A single glutamate on the target, an acyl carrier protein from Pseudomonas, lay ringed by tyrosine, serine, leucine and methionine side chains of an 84-residue minibinder. Every structure and effect on binding described here came from computation rather than experiment.

Target: MDIKTQIETLLSSFWDKRAQDIIDDPLSTDELGAPLDSISAVDAFVGIDKLVQRKLPVELIIRHGGYNSKVQFITEITDKVLRHLKEQPK

Starting binder: MKLKKYSKKDVKVFIERLRDMLPEYGDEFKNDPDRKVKEMAAKSLRGLLIMMRDAKAALGDEGGEEFDSLLKMAEELVEEVENN

Here is the predicted structure of the unmutated complex.
Amino acid sequence: MDIKTQIETLLSSFWDKRAQDIIDDPLSTDELGAPLDSISAVDAFVGIDKLVQRKLPVELIIRHGGYNSKVQFITEITDKVLRHLKEQPK
Amino acid sequence: MKLKKYSKKDVKVFIERLRDMLPEYGDEFKNDPDRKVKEMAAKSLRGLLIMMRDAKAALGDEGGEEFDSLLKMAEELVEEVENN
Repeated sequence: MDIKTQIETLLSSFWDKRAQDIIDDPLSTDELGAPLDSISAVDAFVGIDKLVQRKLPVELIIRHGGYNSKVQFITEITDKVLRHLKEQPK
Repeated sequence: MKLKKYSKKDVKVFIERLRDMLPEYGDEFKNDPDRKVKEMAAKSLRGLLIMMRDAKAALGDEGGEEFDSLLKMAEELVEEVENN
């Protein structure tokens, strides 16, 4: 499985897990399908950093203001991570 | 506007990342011989400060003492970036 697909899979699983946690938590103020804010998205990078074996500059990759859809979340982060890796090979 | 309350996990993960990244970017900005590395560090410091200020607005005092100390460090570093 190539690195692009592995990143996309991690992000998809992260989004789906968080959506399920919102459904299951009666104290959650998040709405199903609600925006994923930028601070909450940082946790997705724990797995991505391990996959690419570096600490990514999340402040340059994560959209200010967060994400409004699963497709936006996966597509934008994957593209920026791959661009960062190409521009700054270890 | 409705302020969102962050989970304790989200705050913890963010703080853990800041502990490593702020000092590293600060050192790169001040001391790295490569101009491109310094420019990227400055960009990263500005980006982290924006994220931290958004988090502070949502958290108030609930982010804790370490978060507030890191925020002050970030503000001081970005002040150096803007005055350089």

That glutamate, Glu59, mainly faced the binder's second helix, while the first helix ran past target residues Ile39, Val42, Asp43, Asp49 and Lys55. Each round altered the parent, the best design so far. Substituted residues always belong to the binder, and their contact partners to the target.

## Round 1

Aspartate 20 to histidine, tyrosine 25 to histidine and glycine 47 to aspartate came first. Asp20 had formed a salt bridge with Lys55, Tyr25 had hydrogen-bonded to Glu59, and Gly47 had grazed it.

Predicted affinity was far lower. His25 kept the hydrogen bond, but His20 lost the bridge and Asp47 lay against Glu59 and His64, probably bringing like charges too close.

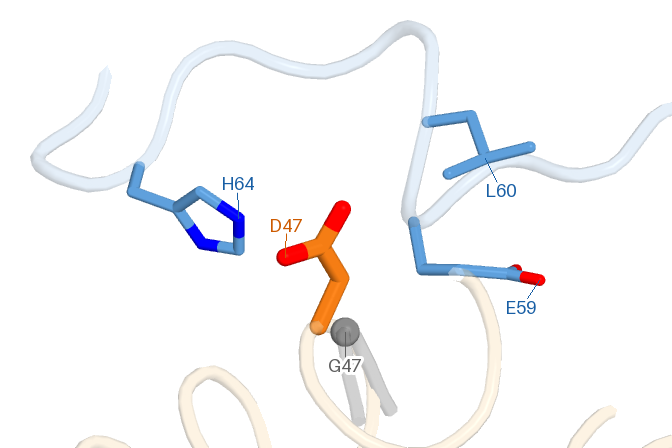
Glycine 47 (gray) to aspartate (orange), with target Glu59, Leu60 and His64 in blue. Here and below, any dashes link polar atoms that lie close in one sampled model; a bond that most other predictions lack is treated as absent in the text.

## Round 2

Aspartate 20 to glutamate and aspartate 54 to serine changed the partners of Lys55 and His64; valine 81 to isoleucine lay outside the interface.

The variant greatly underperformed in silico, and no reliable complex emerged. Losing Asp54's hydrogen bond may have contributed.

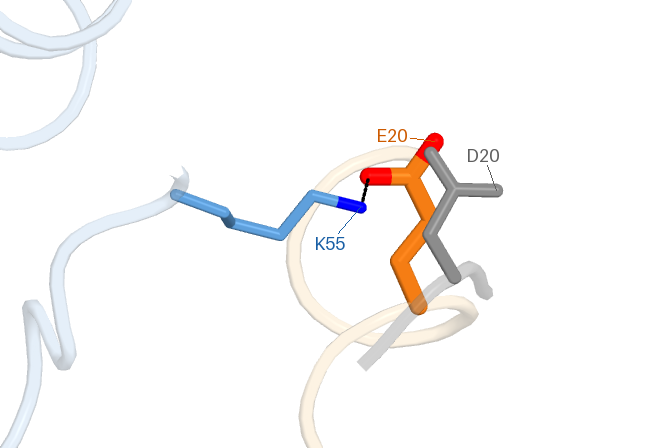
Aspartate 20 to glutamate, beside target Lys55.

## Round 3

Lysine 9 to arginine, aspartate 20 to glutamate, serine 44 to histidine and isoleucine 50 to valine altered contacts with Asp43, Lys55, Glu59 and His64, respectively.

This design was more likely to bind, by the model, and became the parent. Arg9 and Glu20 kept their salt bridges and added packing. His44 still hydrogen-bonded to Glu59 while reaching Pro57 and Leu60, though Val50 only brushed His64. Larger side chains plausibly buried more surface without sacrificing polar partners.

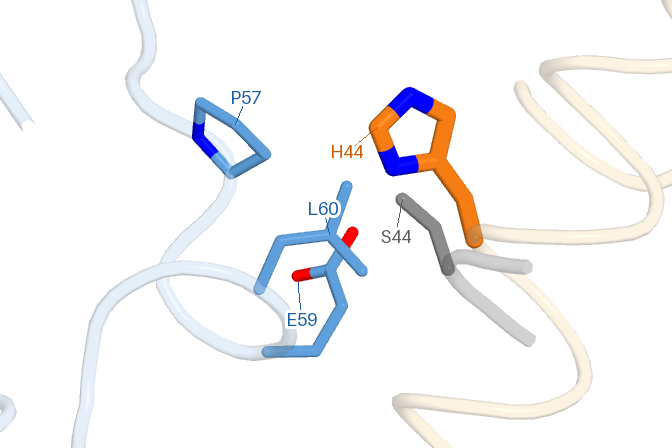
Serine 44 to histidine, with target Pro57, Glu59 and Leu60.

## Round 4

Arginine 9 to histidine and tyrosine 25 to asparagine changed partners of Asp43 and Glu59. Methionine 40 to asparagine and valine 50 to arginine replaced residues skimming Gln88 and His64.

Predicted affinity was essentially unchanged, so the parent stayed. His9 hydrogen-bonded to Asp43 and Arg50 leaned on His64, perhaps offsetting Asn25's lost contact.

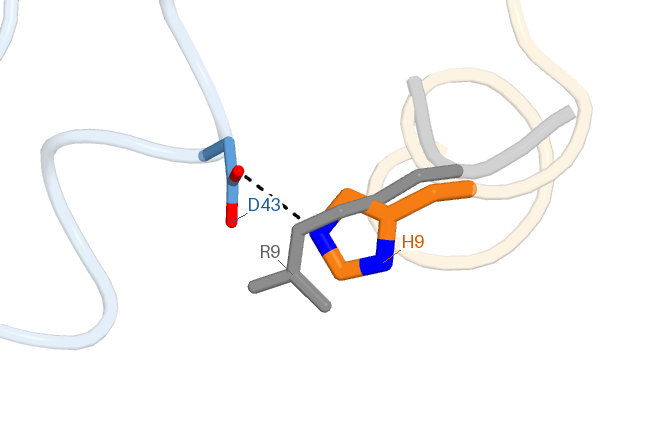
Arginine 9 to histidine, beside target Asp43.

## Round 5

The substitutions were arginine 9 to glutamate, arginine 17 to phenylalanine, glutamate 20 to tyrosine and, off the interface, alanine 41 to serine. The first three positions had bridged to Asp43, Asp49 and Lys55; Arg17 also touched Val58 and hydrogen-bonded to Leu56's backbone.

By the model, binding became far less likely. The binder shifted, and Phe17's packing against Val42 and Val58 apparently could not replace three salt bridges.

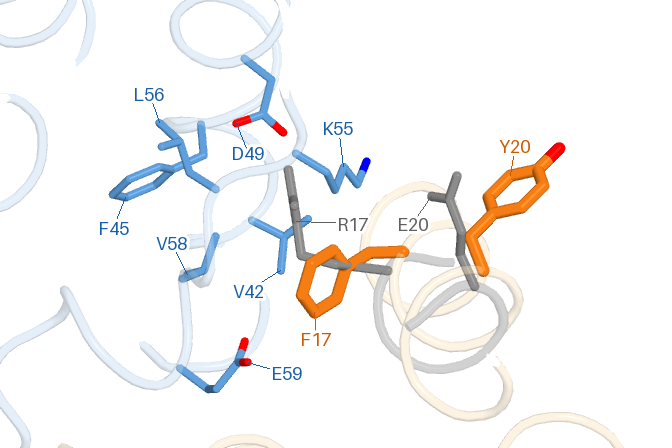
Arginine 17 to phenylalanine and glutamate 20 to tyrosine, near target Val42, Asp49, Lys55 and Val58.

## Round 6

Lysine 5 to methionine replaced a residue grazing Leu32 and Asp37. Methionine 21 to tyrosine, lysine 43 to methionine and leucine 48 to tyrosine altered packing against Lys55, Leu60 and Glu59.

In silico, the design underperformed badly. Met5 reached Ala34 and Ser40, and Tyr48 hydrogen-bonded to Glu59 while binder Tyr25 let go of it. The tyrosines may have competed, but the contacts hardly explain so large a drop.

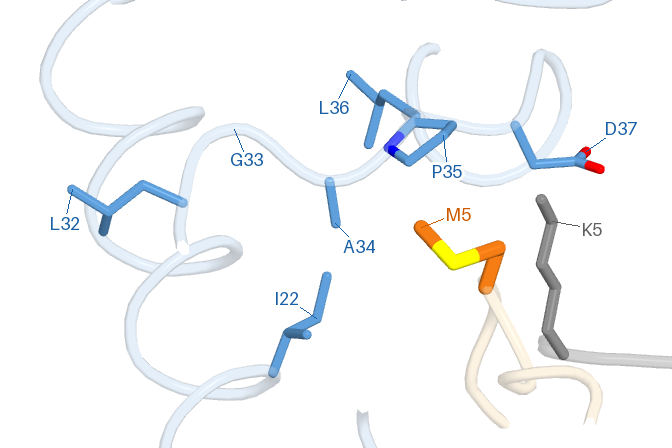
Lysine 5 to methionine, near target Leu32, Ala34 and Asp37.

## Round 7

Leucine 3 to alanine, phenylalanine 14 to isoleucine, arginine 17 to alanine and glutamate 24 to alanine all shortened side chains. Leu3 had touched Leu32, Phe14 had covered Ile39 and Val42, and Arg17 had paired with Asp49; Glu24 lacked a steady partner.

Predicted affinity fell sharply. No dependable pose was found, possibly because hydrophobic and charged anchors were trimmed together.

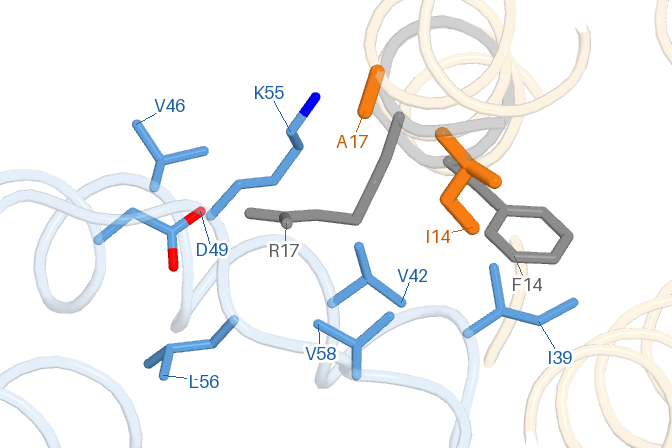
Arginine 17 to alanine and phenylalanine 14 to isoleucine, overlaid on the parent's pose near target Ile39, Val42 and Asp49.

## Round 8

Four acids entered: tyrosine 6 to glutamate, methionine 21 to glutamate, valine 50 to glutamate and methionine 51 to aspartate. Tyr6 had contacted Asp37 and Ile39, Met21 Lys55, Val50 faintly His64, and Met51 Val58 and Glu59.

The model rated binding much less likely and could not place the binder with confidence. Repulsion from an already acidic surface is a reasonable explanation.

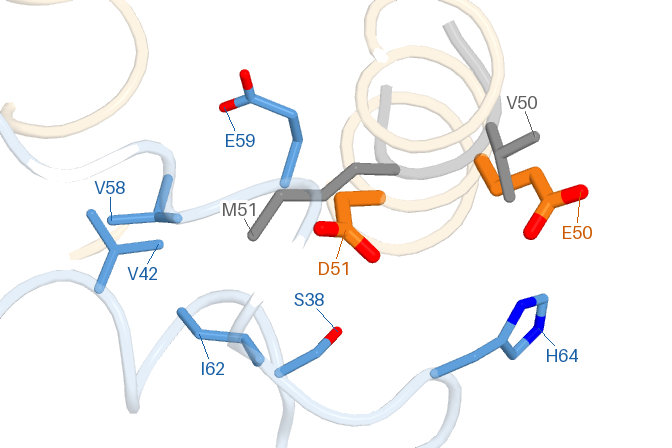
Methionine 51 to aspartate and valine 50 to glutamate, overlaid on the parent's pose near target Val58, Glu59 and His64.

## Round 9

Leucine 3 to phenylalanine, aspartate 10 to tyrosine and phenylalanine 14 to methionine followed. Leu3 had touched Leu32, Asp10 had bonded to Arg18 and Ser40, and Phe14 had rested on Ile39 and Val42.

Predicted affinity was lower. In a shifted pose, Phe3 found Arg18, Asp30 and Leu36, but Tyr10 offered only packing and Met14 missed Val42. Those losses probably outweighed the gain.

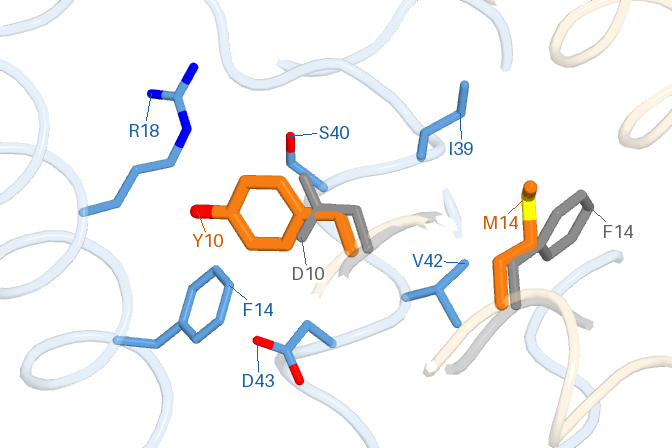
Aspartate 10 to tyrosine and phenylalanine 14 to methionine, with target Arg18, Ile39, Ser40 and Val42.

## Round 10

Leucine 3 to isoleucine and arginine 17 to phenylalanine changed partners of Leu32 and Asp49, while histidine 44 to serine and leucine 48 to alanine changed two of Glu59's.

This variant fell far behind the parent in silico. The binder moved, Phe17 again met Val42 and Val58 without a salt bridge, and Ser44 gave up Pro57 and Leu60. Both losses likely mattered.

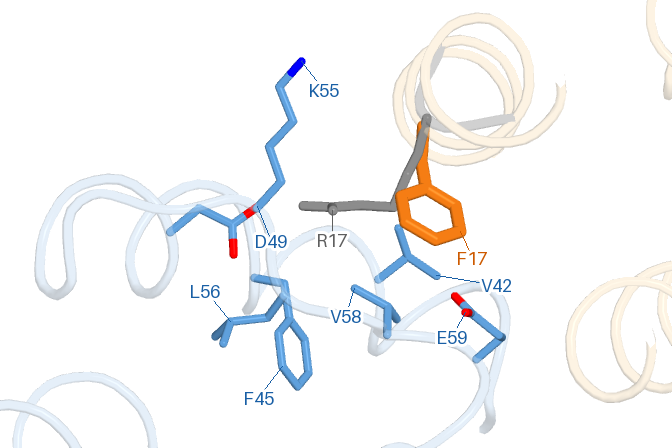
Arginine 17 to phenylalanine, near target Val42, Asp49 and Val58.

## Round 11

Arginine 17 to tyrosine replaced Asp49's partner. Tyrosine 25 to isoleucine, histidine 44 to tyrosine and glycine 47 to lysine replaced three neighbors of Glu59.

Modelled affinity was much lower. Tyr17 hydrogen-bonded to Glu59 and the Val58 backbone, and Lys47 touched Glu59 and Leu60. These seemingly could not repay the lost Asp49 bridge and the hydrogen bonds from positions 25 and 44.

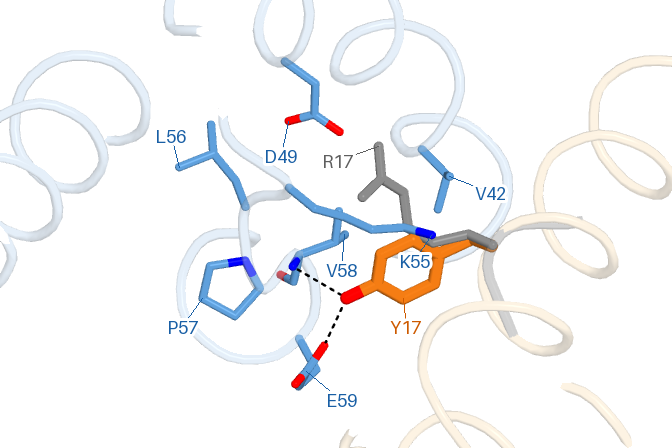
Arginine 17 to tyrosine, with target Asp49, Val58 and Glu59.

## Round 12

This round combined tyrosine 6 to leucine, arginine 9 to glutamine, glycine 47 to serine and alanine 55 to valine. The originals had met Asp37, Asp43, Glu59 (lightly) and Ile39, respectively.

The design was far less likely to bind, by the model. Leu6 and Val55 rested on Ile39 and Ser47 on Glu59, but the bonds to Asp37 and Asp43 vanished, suggesting that packing alone was insufficient.

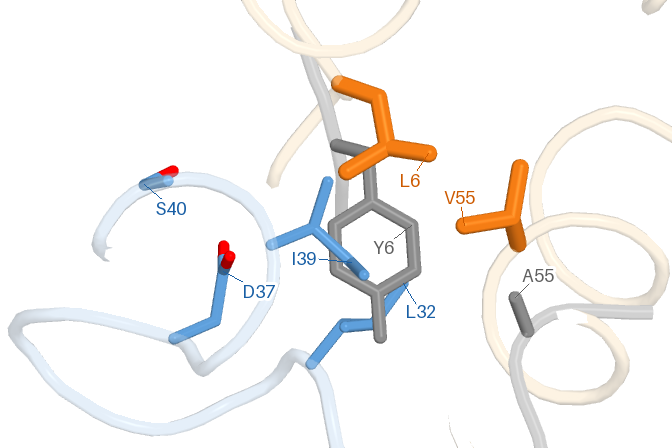
Tyrosine 6 to leucine and alanine 55 to valine, near target Asp37 and Ile39.

## Round 13

Aspartate 10 to histidine and arginine 17 to leucine changed the partners of Arg18 and Asp49. Methionine 40 to threonine and glycine 47 to phenylalanine altered glancing contacts with Gln88 and Glu59.

Predicted affinity dropped steeply. His10 hydrogen-bonded to Ser40 and Asp43, Leu17 kept Val58, and Phe47 covered Glu59 and Leu60, but two missing salt bridges probably counted for more.

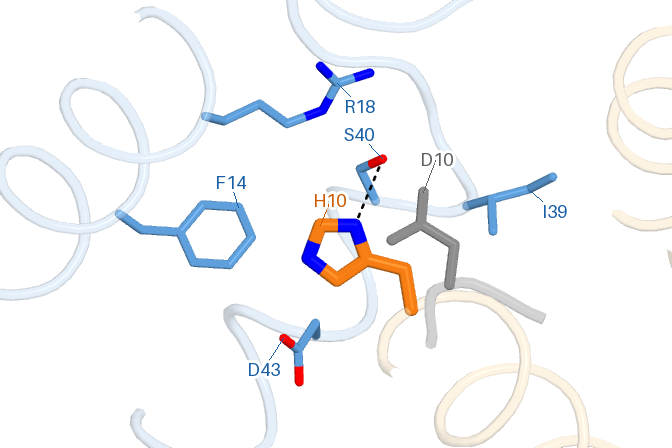
Aspartate 10 to histidine, with target Arg18, Ser40 and Asp43.

## Round 14

Tyrosine 6 to phenylalanine, aspartate 10 to serine, arginine 17 to asparagine and aspartate 54 to leucine replaced polar partners of Asp37, Arg18, Asp49 and His64.

The variant underperformed heavily in silico and had no trustworthy pose, perhaps because those bonds had helped orient the binder.

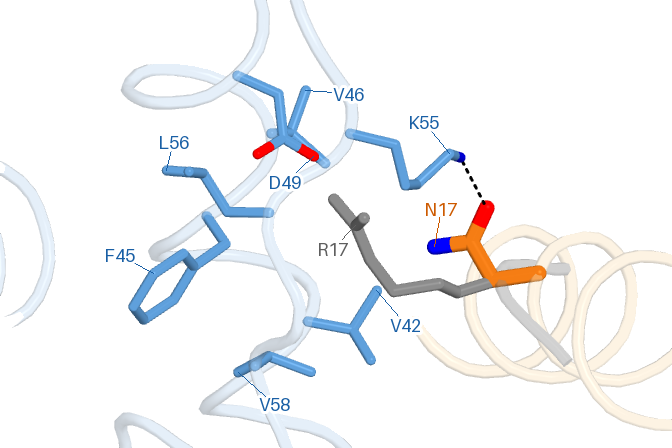
Arginine 17 to asparagine, overlaid on the parent's pose near target Asp49 and Leu56.

## Round 15

Valine 13 to tyrosine and methionine 21 to glutamate accompanied tyrosine 25 to lysine and leucine 48 to lysine. Val13 had touched Val42 and Asp43, Met21 Lys55, and the others Glu59.

Computed affinity was far lower, and placement was uncertain. Tyr13 may have been too bulky, though no contacts were available to check this.

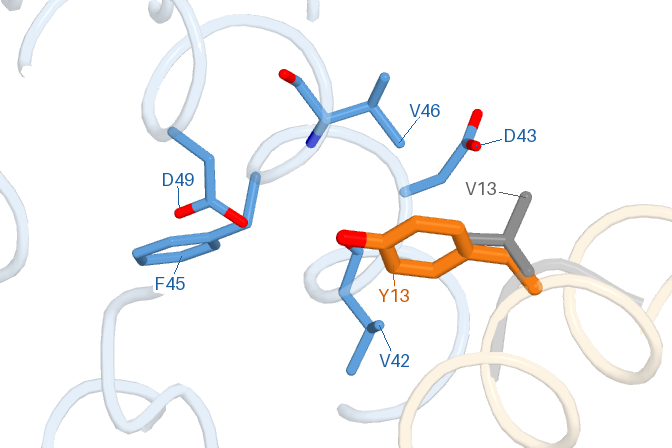
Valine 13 to tyrosine, overlaid on the parent's pose near target Val42 and Asp43.

## Round 16

Methionine 1 to asparagine, methionine 21 to aspartate and glycine 47 to alanine came together. Met1 had no steady partner, Met21 had leaned on Lys55, and Gly47 had grazed Glu59.

The design outperformed the parent in silico and replaced it. Asn1 stayed free, Asp21 bridged to Lys55 despite nearby Glu59, and Ala47 packed against Glu59. The new contacts plausibly outweighed packing lost by binder Glu20 and Tyr25. Glutamate at 21 and serine at 47 had appeared in losing designs, but alongside other substitutions that could have masked a benefit.

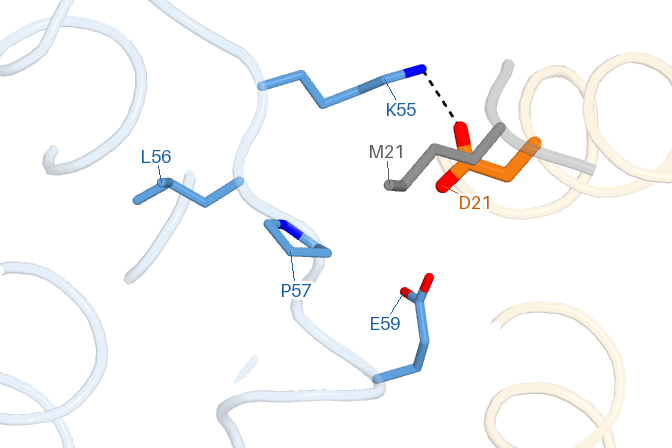
Methionine 21 to aspartate, with target Lys55 and Glu59.

## Round 17

Arginine 17 to aspartate changed Asp49's partner, while histidine 44 to lysine, alanine 47 to leucine and methionine 51 to lysine changed three contacts with Glu59.

By the model, binding was much less likely. The binder adopted a different pose, with Asp17 bridging to Arg63 and Lys80, and Lys44 and Leu47 on Pro35. Repulsion between Asp17 and Asp49 may have disfavored the original arrangement.

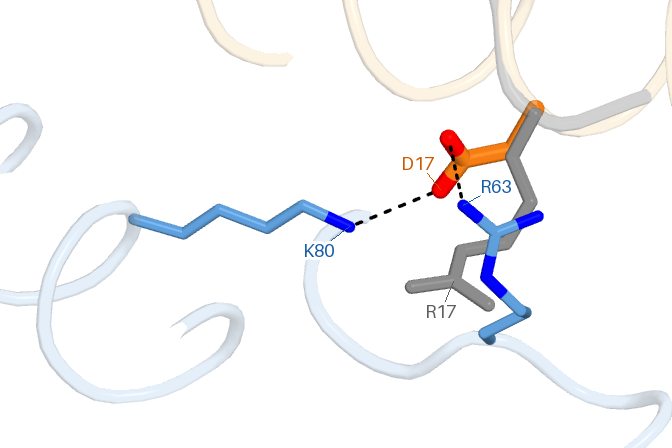
Arginine 17 to aspartate, with the parent overlaid on the new pose near target Arg63 and Lys80.

## What the predictions favor

The best design came from round 16 and also carried the substitutions of round 3: NKLKKYSKRDVKVFIERLREDLPEYGDEFKNDPDRKVKEMAAKHLRALLVMMRDAKAALGDEGGEEFDSLLKMAEELVEEVENN

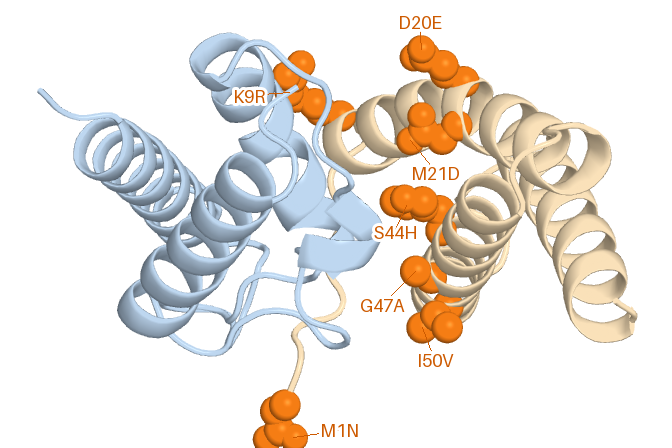
The final complex, with the target pale blue, the binder pale orange and side chains changed from the start as orange spheres.

The predictions favor a first helix that matches the target's charges: Arg9 for target Asp43, Asp10 for Arg18, Arg17 for Asp49, and acids at 20, 21 and 24 around Lys55. Every design lacking Arg17 had far lower predicted affinity, although no substitution was tested alone. Among these charges, binder Val13 and Phe14 provide hydrophobic cover for the target's Ile39 and Val42 patch, and binder Tyr6 adds a hydrogen bond to Asp37.

Around target Glu59, the model prefers hydrogen-bond donors at binder positions 25 and 44, with nonpolar packing from Ala47, Leu48 and Met51, while binder Asp54 holds target His64. It disfavors trading salt bridges for hydrophobic bulk, adding acids without a positive partner, and removing several polar anchors at once. Both predicted gains preserved the existing salt bridges and added modest contacts around them.